Our target was an anti-sigma factor antagonist from a Spirochaetota bacterium.

Target sequence, possibly a single domain: MKITRKSIDGLVIIKVEGSLVTEHIKQFEKEIYTALEKKNNIIIDFSELSFICSAGLSLLIASHKKAEPKKLKIVITGCSEDIIKLFKLTELDQHLQIKNTIEEARLYISSQ

Starting nanobody, numbered sequentially along the chain: EVQLQASGGGLVQAGGSLRLSCAASGSTPRMVIMAWYRQSPGKERELVAKSLFFLTTYADSVKGRFTISNDAAKNTVDLQMNSLKPEDTAVYYCNARLYFRGEGGVRLIDVWGQGTQVTVSS

Folding the sequences together gives this model.
Amino acid sequence: MKITRKSIDGLVIIKVEGSLVTEHIKQFEKEIYTALEKKNNIIIDFSELSFICSAGLSLLIASHKKAEPKKLKIVITGCSEDIIKLFKLTELDQHLQIKNTIEEARLYISSQ
Amino acid sequence: EVQLQASGGGLVQAGGSLRLSCAASGSTPRMVIMAWYRQSPGKERELVAKSLFFLTTYADSVKGRFTISNDAAKNTVDLQMNSLKPEDTAVYYCNARLYFRGEGGVRLIDVWGQGTQVTVSS
Repeated sequence: MKITRKSIDGLVIIKVEGSLVTEHIKQFEKEIYTALEKKNNIIIDFSELSFICSAGLSLLIASHKKAEPKKLKIVITGCSEDIIKLFKLTELDQHLQIKNTIEEARLYISSQ
Repeated sequence: EVQLQASGGGLVQAGGSLRLSCAASGSTPRMVIMAWYRQSPGKERELVAKSLFFLTTYADSVKGRFTISNDAAKNTVDLQMNSLKPEDTAVYYCNARLYFRGEGGVRLIDVWGQGTQVTVSS
């Protein structure tokens, strides 16, 4: 599992590669929460994500709820067909903001 | 394989309280959605309360009286039922929607527990 971060004027892109399992959750949380504390909108790039554990799903919801009072946006991009099915079957797509590409996520963030 | 065991039912007077508990057993429970349903004679099974991690949803008929809670460390979900009414008389079923990594990716299964009878006398 590999997490990389790129910062651009009020925006942080967090890319997750491989399998996001329980032992990685604290690292992923730190990247998200640090970006929120610095008042950055976040794009989470899942284009090379193969698996996410239940604690990871819980963190995605918690992170979106943490961002709301700060008026910050978290957008998830690049999800595989299997990850999209997982989100729909668990009803998480009703609580998450999901776009196909980083470009679409940037447009969503700028239009708000 | 995952099995759910519901317990805590019984006979109670109107206005009383009961606490139902649902415990998961098996190799690797990955509970994503935990729910309580109930079924009265001649009616379809209906949702009572649902927990998606820390997000909760309740049927209108039980709001303010019932509280769903979960303990991820114990793999349990409880339903605290207060201010019980005769209309709450039913068989209560717990349900879990679980996922785990399987062959070819993520697998999702839907598991039901055995029912537990709740009877509320007037």

Every structure and binding outcome you will meet here was computed rather than measured.

We began with M31I, at a CDR1 methionine that made no lasting contact with the target. Relative to the starting design, our reference, this mutant was predicted to bind about the same. The isoleucine only grazed target S54, and we kept the reference.

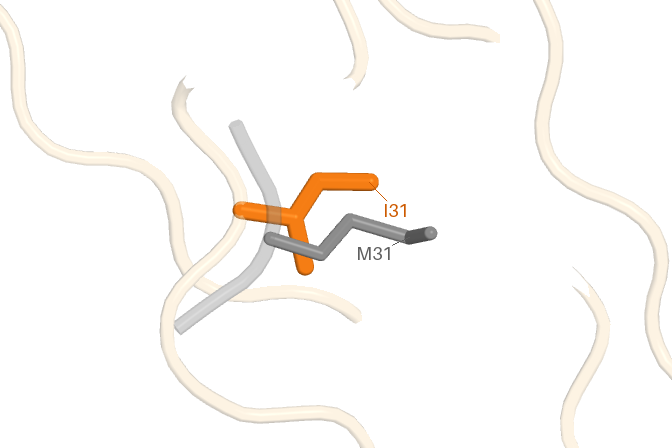
Here is M31I, old side chain gray and new one orange, with no target residues (blue in these close-ups) near enough to draw. Here and below, any dashes link polar atoms that lie close in one sampled model; the discussion ignores those that don't recur across predictions.

Next came F53N, in CDR2, where the phenylalanine rested against target S54, L57, S58 and I61. The mutant was a weaker predicted binder than the reference. It had no reliable pose, perhaps because a small polar amide could not cover that largely nonpolar patch.

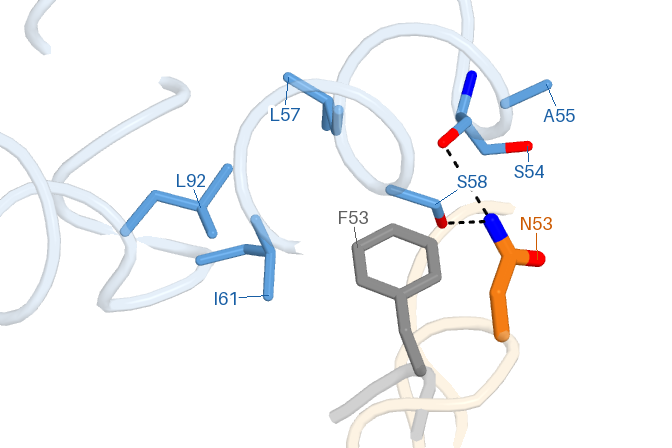
F53N is shown with target S54, L57, S58 and I61.

Then we examined F53W, L55N and Y99S together. Besides F53's patch, these involved target I61, K65 and H95, which binder L55 touched, and target F51, C53, S54, L57 and L86, which surrounded binder Y99 in CDR3. That tyrosine also hydrogen-bonded to the backbone of target I52. Predicted binding was diminished. No dependable pose emerged, and we could not divide the blame.

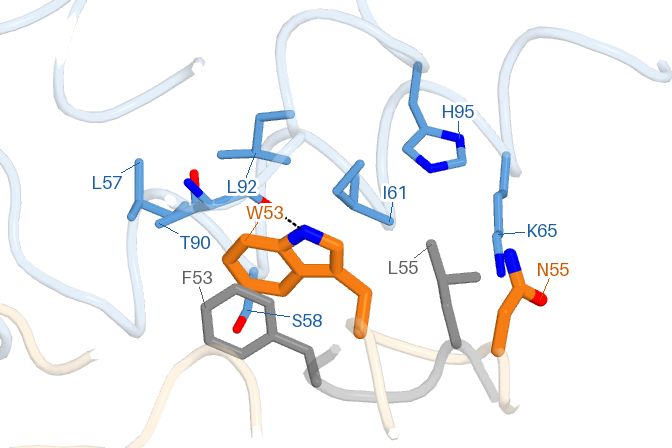
F53W and L55N appear with target L57, I61, K65 and H95.

L55S changed only the leucine lying against target I61, K65 and H95. On the prediction, it made binding weaker. The pose was uncertain; serine, like the asparagine before it, presumably offered too little nonpolar surface.

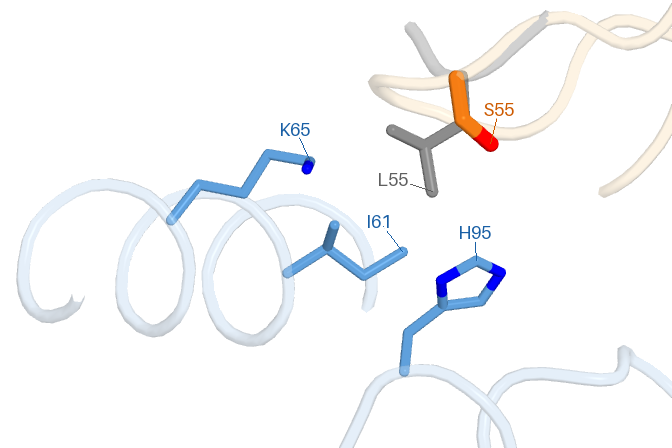
L55S is laid onto the reference pose beside target I61, K65 and H95.

Another mutant combined L52R, F53L and Y99K. Binder L52 had touched target I61 and L92, while F53 and Y99 held the patches we just met. Relative to the reference, it was predicted to bind worse. It could not be placed reliably, plausibly because two positive charges had arrived at hydrophobic sites.

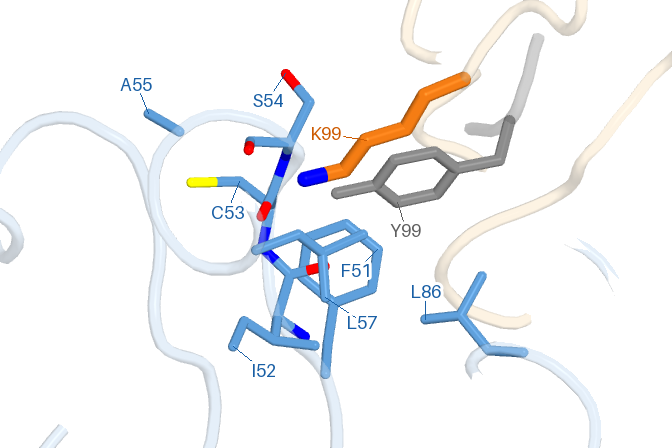
Y99K is laid onto the reference pose among target F51, I52, C53, L57 and L86.

We then took L52R alone, replacing the leucine against target I61 and L92. This too was a weaker predicted binder than the reference. Its pose was unresolved, suggesting that a long, charged side chain suited those aliphatic neighbors poorly.

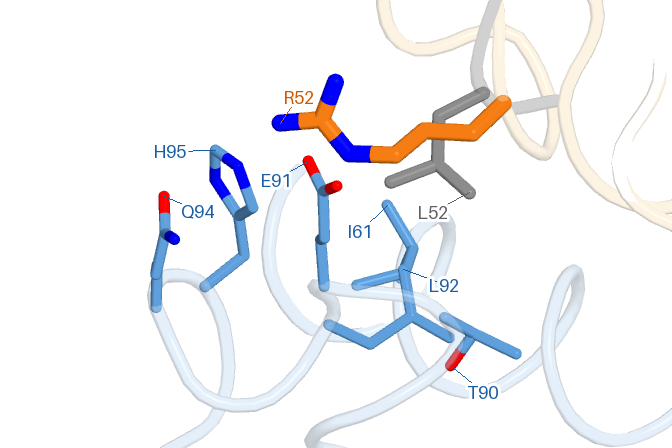
L52R is shown near target I61, E91 and L92.

Now consider M34R, at a CDR1 methionine with no persistent target contact. Predicted binding was enhanced, and this became the reference. The arginine made no lasting contact either. Binder L108 gained target T90, while binder R97 lost its salt bridge to target E91, but these shifts did not really explain the gain.

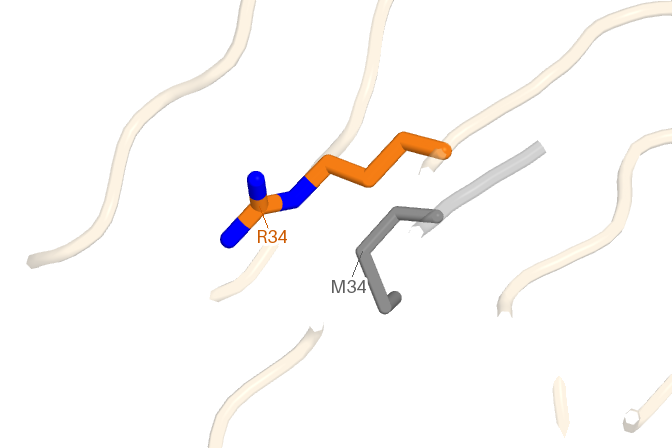
M34R is shown, with no target residue close enough to draw.

On that background, F53S removed the ring from target S54, L57, S58 and I61. By the prediction, binding became much weaker. No trustworthy pose remained, and serine probably left the patch uncovered.

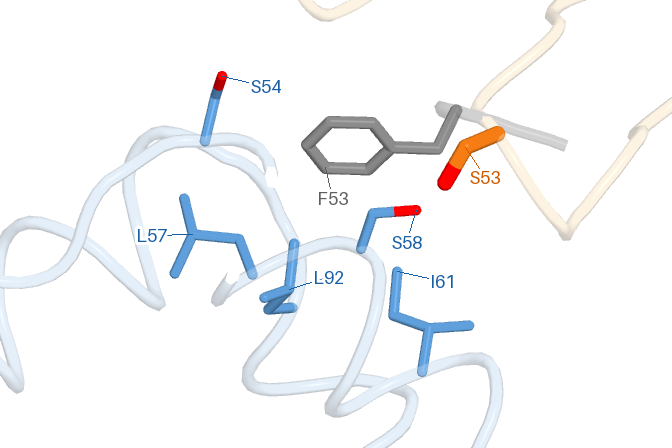
F53S is laid onto the reference pose beside target S54, L57, S58 and I61.

F53N returned, at the same contacts but now alongside R34. Relative to the reference, it was predicted to bind far worse. Again the pose was uncertain, consistent with a need for hydrophobic bulk here.

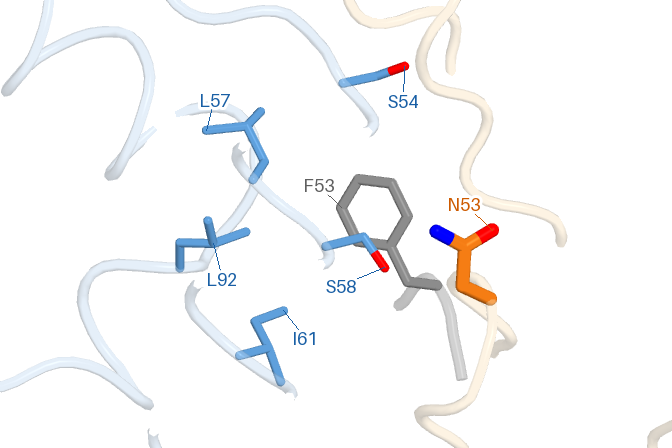
F53N is laid onto the reference pose near target L57, S58, I61 and L92.

Y99R replaced the tyrosine that touched target C53, S54, L57 and L86 and hydrogen-bonded to the target's I52 backbone. The mutant was a much weaker predicted binder than the reference. It lacked a reliable pose; arginine can donate hydrogen bonds, but its charge likely fitted these nonpolar surroundings badly.

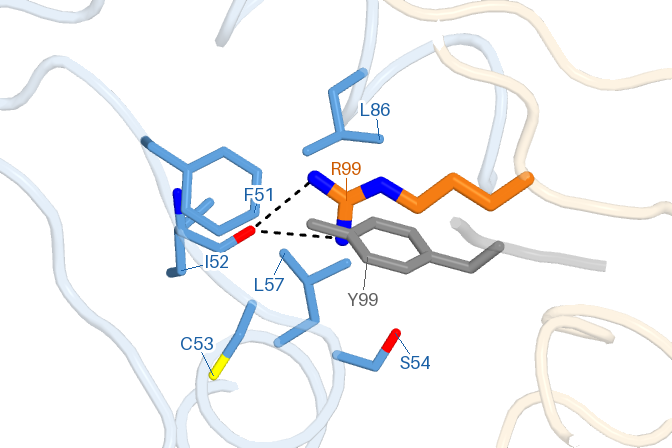
Y99R is shown among target I52, C53, S54, L57 and L86.

We turned to F54M, where the CDR2 ring lay on target I61 and A62. Predicted binding was essentially unaffected, so the reference stayed. Methionine kept those contacts and reached target K65, suggesting that a flexible hydrophobic chain could stand in for the ring.

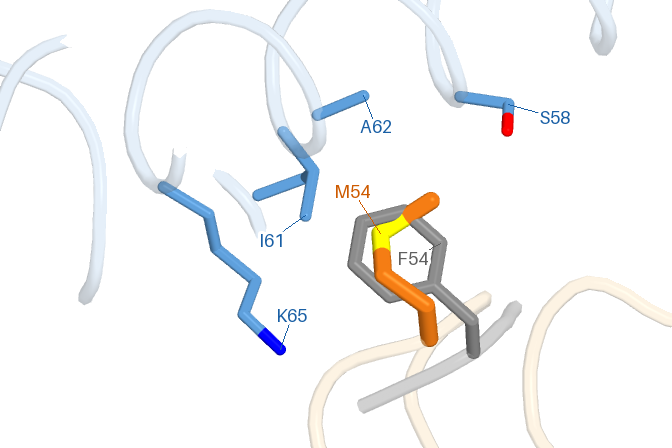
F54M appears with target I61, A62 and K65.

P29D changed a CDR1 proline that had no stable contact. On the prediction, it made binding much stronger, and it became the reference. The backbone of D29 now hydrogen-bonded with target S54, including a backbone-to-backbone bond. Proline has no amide hydrogen and constrains a loop, so its removal may have mattered more than the new charge. Elsewhere, binder R30 met target F51, Y99 bonded to the target's S54 backbone, and R101 formed a salt bridge with target D82, while binder K50 lost its bridge to target E91.

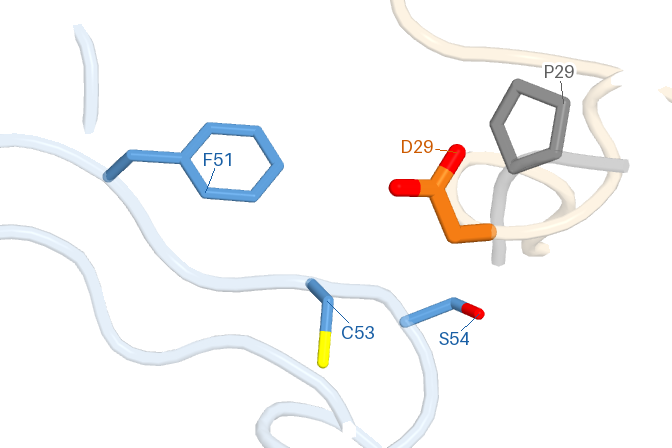
P29D is shown near target F51, C53 and S54, with the old binder laid onto the new pose.

Next were M31T, F54I and V106R. In this reference, M31's backbone bonded to target S54, and F54 touched target I61, A62 and K65. V106, in CDR3, touched target D82 and L86 and made a backbone hydrogen bond to target K85. Relative to the reference, the mutant was predicted to bind far worse. Both hydrogen bonds disappeared, and binder I54 lost target A62. The missing bonds may have mattered, but no single change could be blamed.

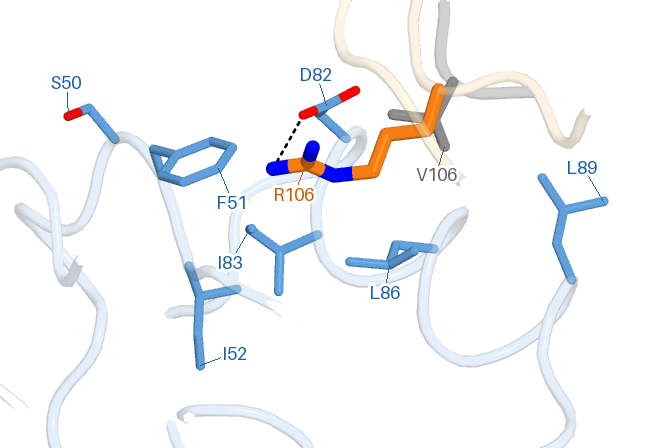
V106R is shown near target D82, I83, L86 and L89.

D29E, R30H and Y99R came together. They altered D29's bonds to target S54, R30's contact with target F51, and a tyrosine that bonded to the target's I52 and S54 backbone and touched its L57 and L86. This was a much weaker predicted binder than the reference. E29 lost the backbone-to-backbone bond, and H30 had no lasting contact. R99 still bonded to target I52 but lost target S54 and L57. Y99R had been costly alone, so it probably contributed.

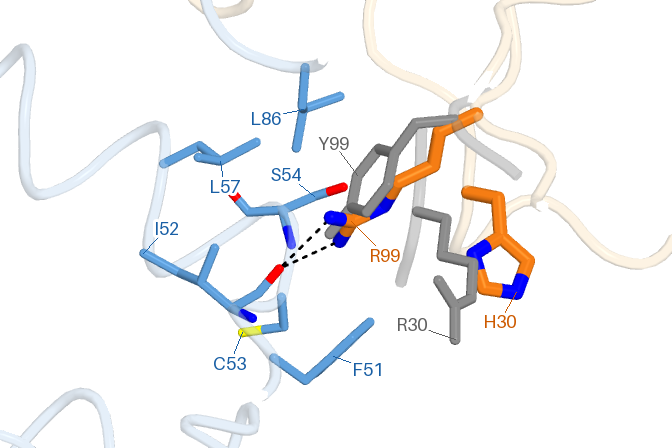
Y99R and R30H appear with target F51, I52, S54, L57 and L86.

Then we examined R30N, at the arginine resting on target F51. Predicted binding was diminished. Asparagine made no lasting contact, and both D29's backbone-to-backbone bond and R101's salt bridge disappeared. Like histidine, it may have been too short to lie against the target's ring.

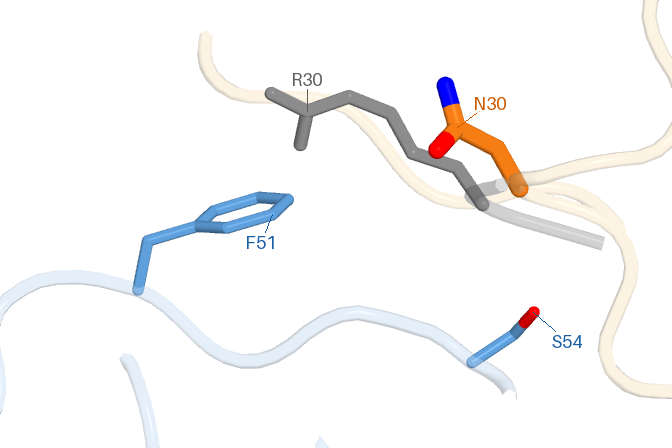
R30N is shown with target F51 and S54.

Another mutant carried T28P, R101N and L108F. Binder T28 had grazed target S54, R101 had paired with target D82, and L108 had touched target L89 and T90. On the prediction, binding became much weaker. P28 still grazed that serine, N101 traded the salt bridge for contact with target F51, and F108 added target L86. Binder G104 lost its backbone bond to target K85. The lost polar contacts might have outweighed the added packing, though no change was isolated.

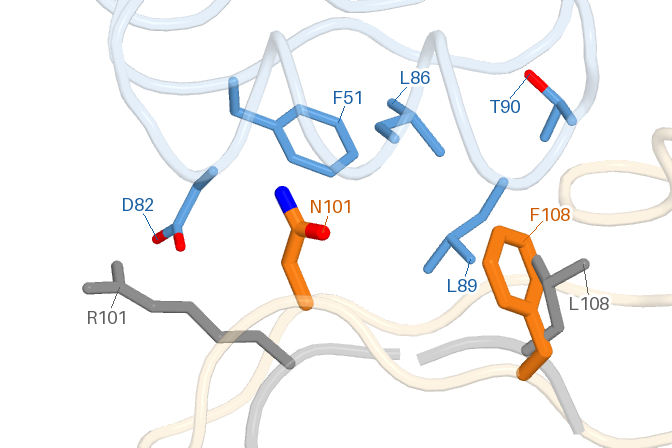
L108F and R101N appear with target F51, D82, L86, L89 and T90.

L108K changed only that CDR3 leucine on target L89 and T90. Relative to the reference, it was predicted to bind far worse. Lysine kept target L89 but lost T90, and contacts from binder D29, R30 and G104 slipped too. A charge on this nonpolar patch may have unsettled the wider fit.

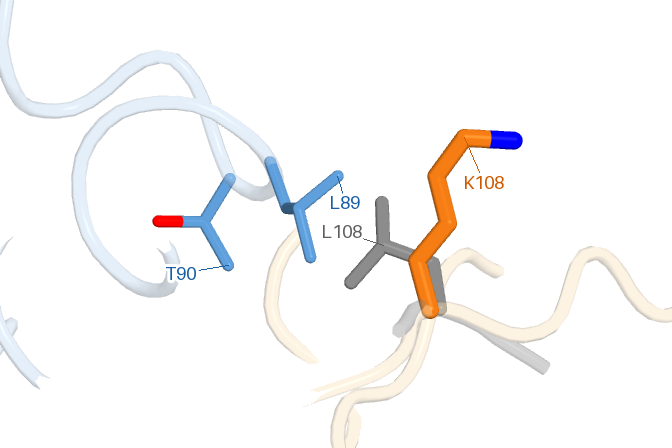
L108K is shown against target L89 and T90.

We next combined M31I, F54I and R101F. These touched M31's backbone bond to target S54, F54's contacts with target I61, A62 and K65, and R101's salt bridge to target D82. The mutant was a stronger predicted binder and became the reference. I31 only grazed its serine, and binder I54 kept target I61 and K65. F101 spread across target F51, D82, I83 and L86, while Y99 gained a bond to the target's C53 backbone. Covering that mostly hydrophobic patch plausibly repaid the lost salt bridge, although the credit belonged to the combination.

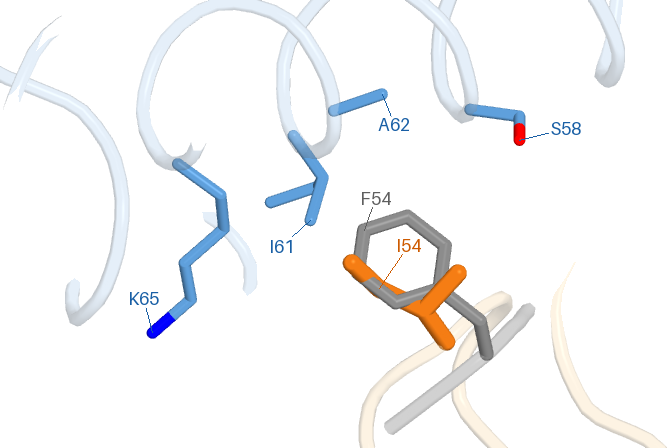
F54I is shown with target S58, I61, A62 and K65.

Then came F101P, removing the ring from target F51, D82, I83 and L86. Predicted binding was greatly diminished. Proline made no lasting contact, and Y99 lost its bond to target C53. That supported a role for the ring, though proline may also have distorted CDR3.

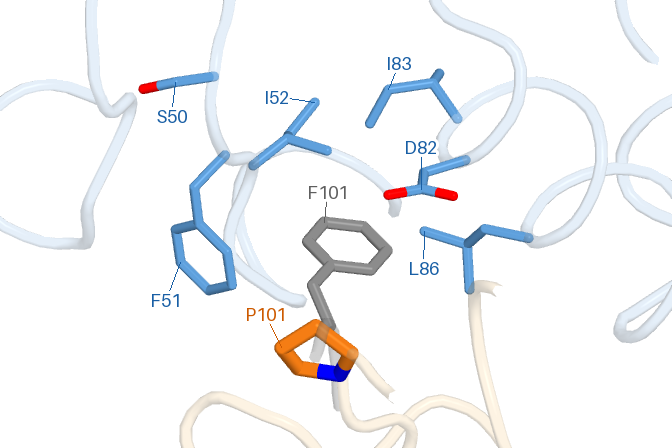
F101P appears near target F51, D82, I83 and L86.

The best design overall therefore carried P29D, M31I, M34R, F54I and R101F. Its interface was modelled with confidence, and it was predicted to bind far better than the start.

Final sequence: EVQLQASGGGLVQAGGSLRLSCAASGSTDRIVIRAWYRQSPGKERELVAKSLFILTTYADSVKGRFTISNDAAKNTVDLQMNSLKPEDTAVYYCNARLYFFGEGGVRLIDVWGQGTQVTVSS

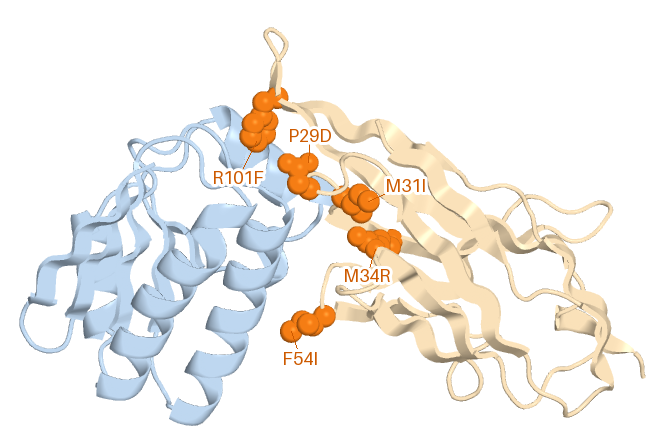
The whole final complex shows the target in pale blue, the binder in pale orange and the changed side chains as orange spheres.

So what did this target want? The predictions favored hydrophobic cover for its helices: binder L52 on target L92, F53 on target L57 and S58, L55 on target I61 and H95, and L108 on target L89 and T90. Binder position 54 was more forgiving, accommodating phenylalanine, methionine or isoleucine.

Around target F51 to S54, they favored a tyrosine at binder position 99 to pack and bond to the backbone, a long arginine at 30, and an aromatic ring at 101. At binder position 29 they preferred aspartate to proline, probably for its backbone bonding, and they favored arginine at 34 for reasons the contacts left unexplained.

The salt bridges to target E91 and D82 appeared dispensable. What the predictions disfavored was positive charge at binder positions 52, 99 and 108, small polar side chains at 53 and 55, a shorter side chain at 30, and proline at 101.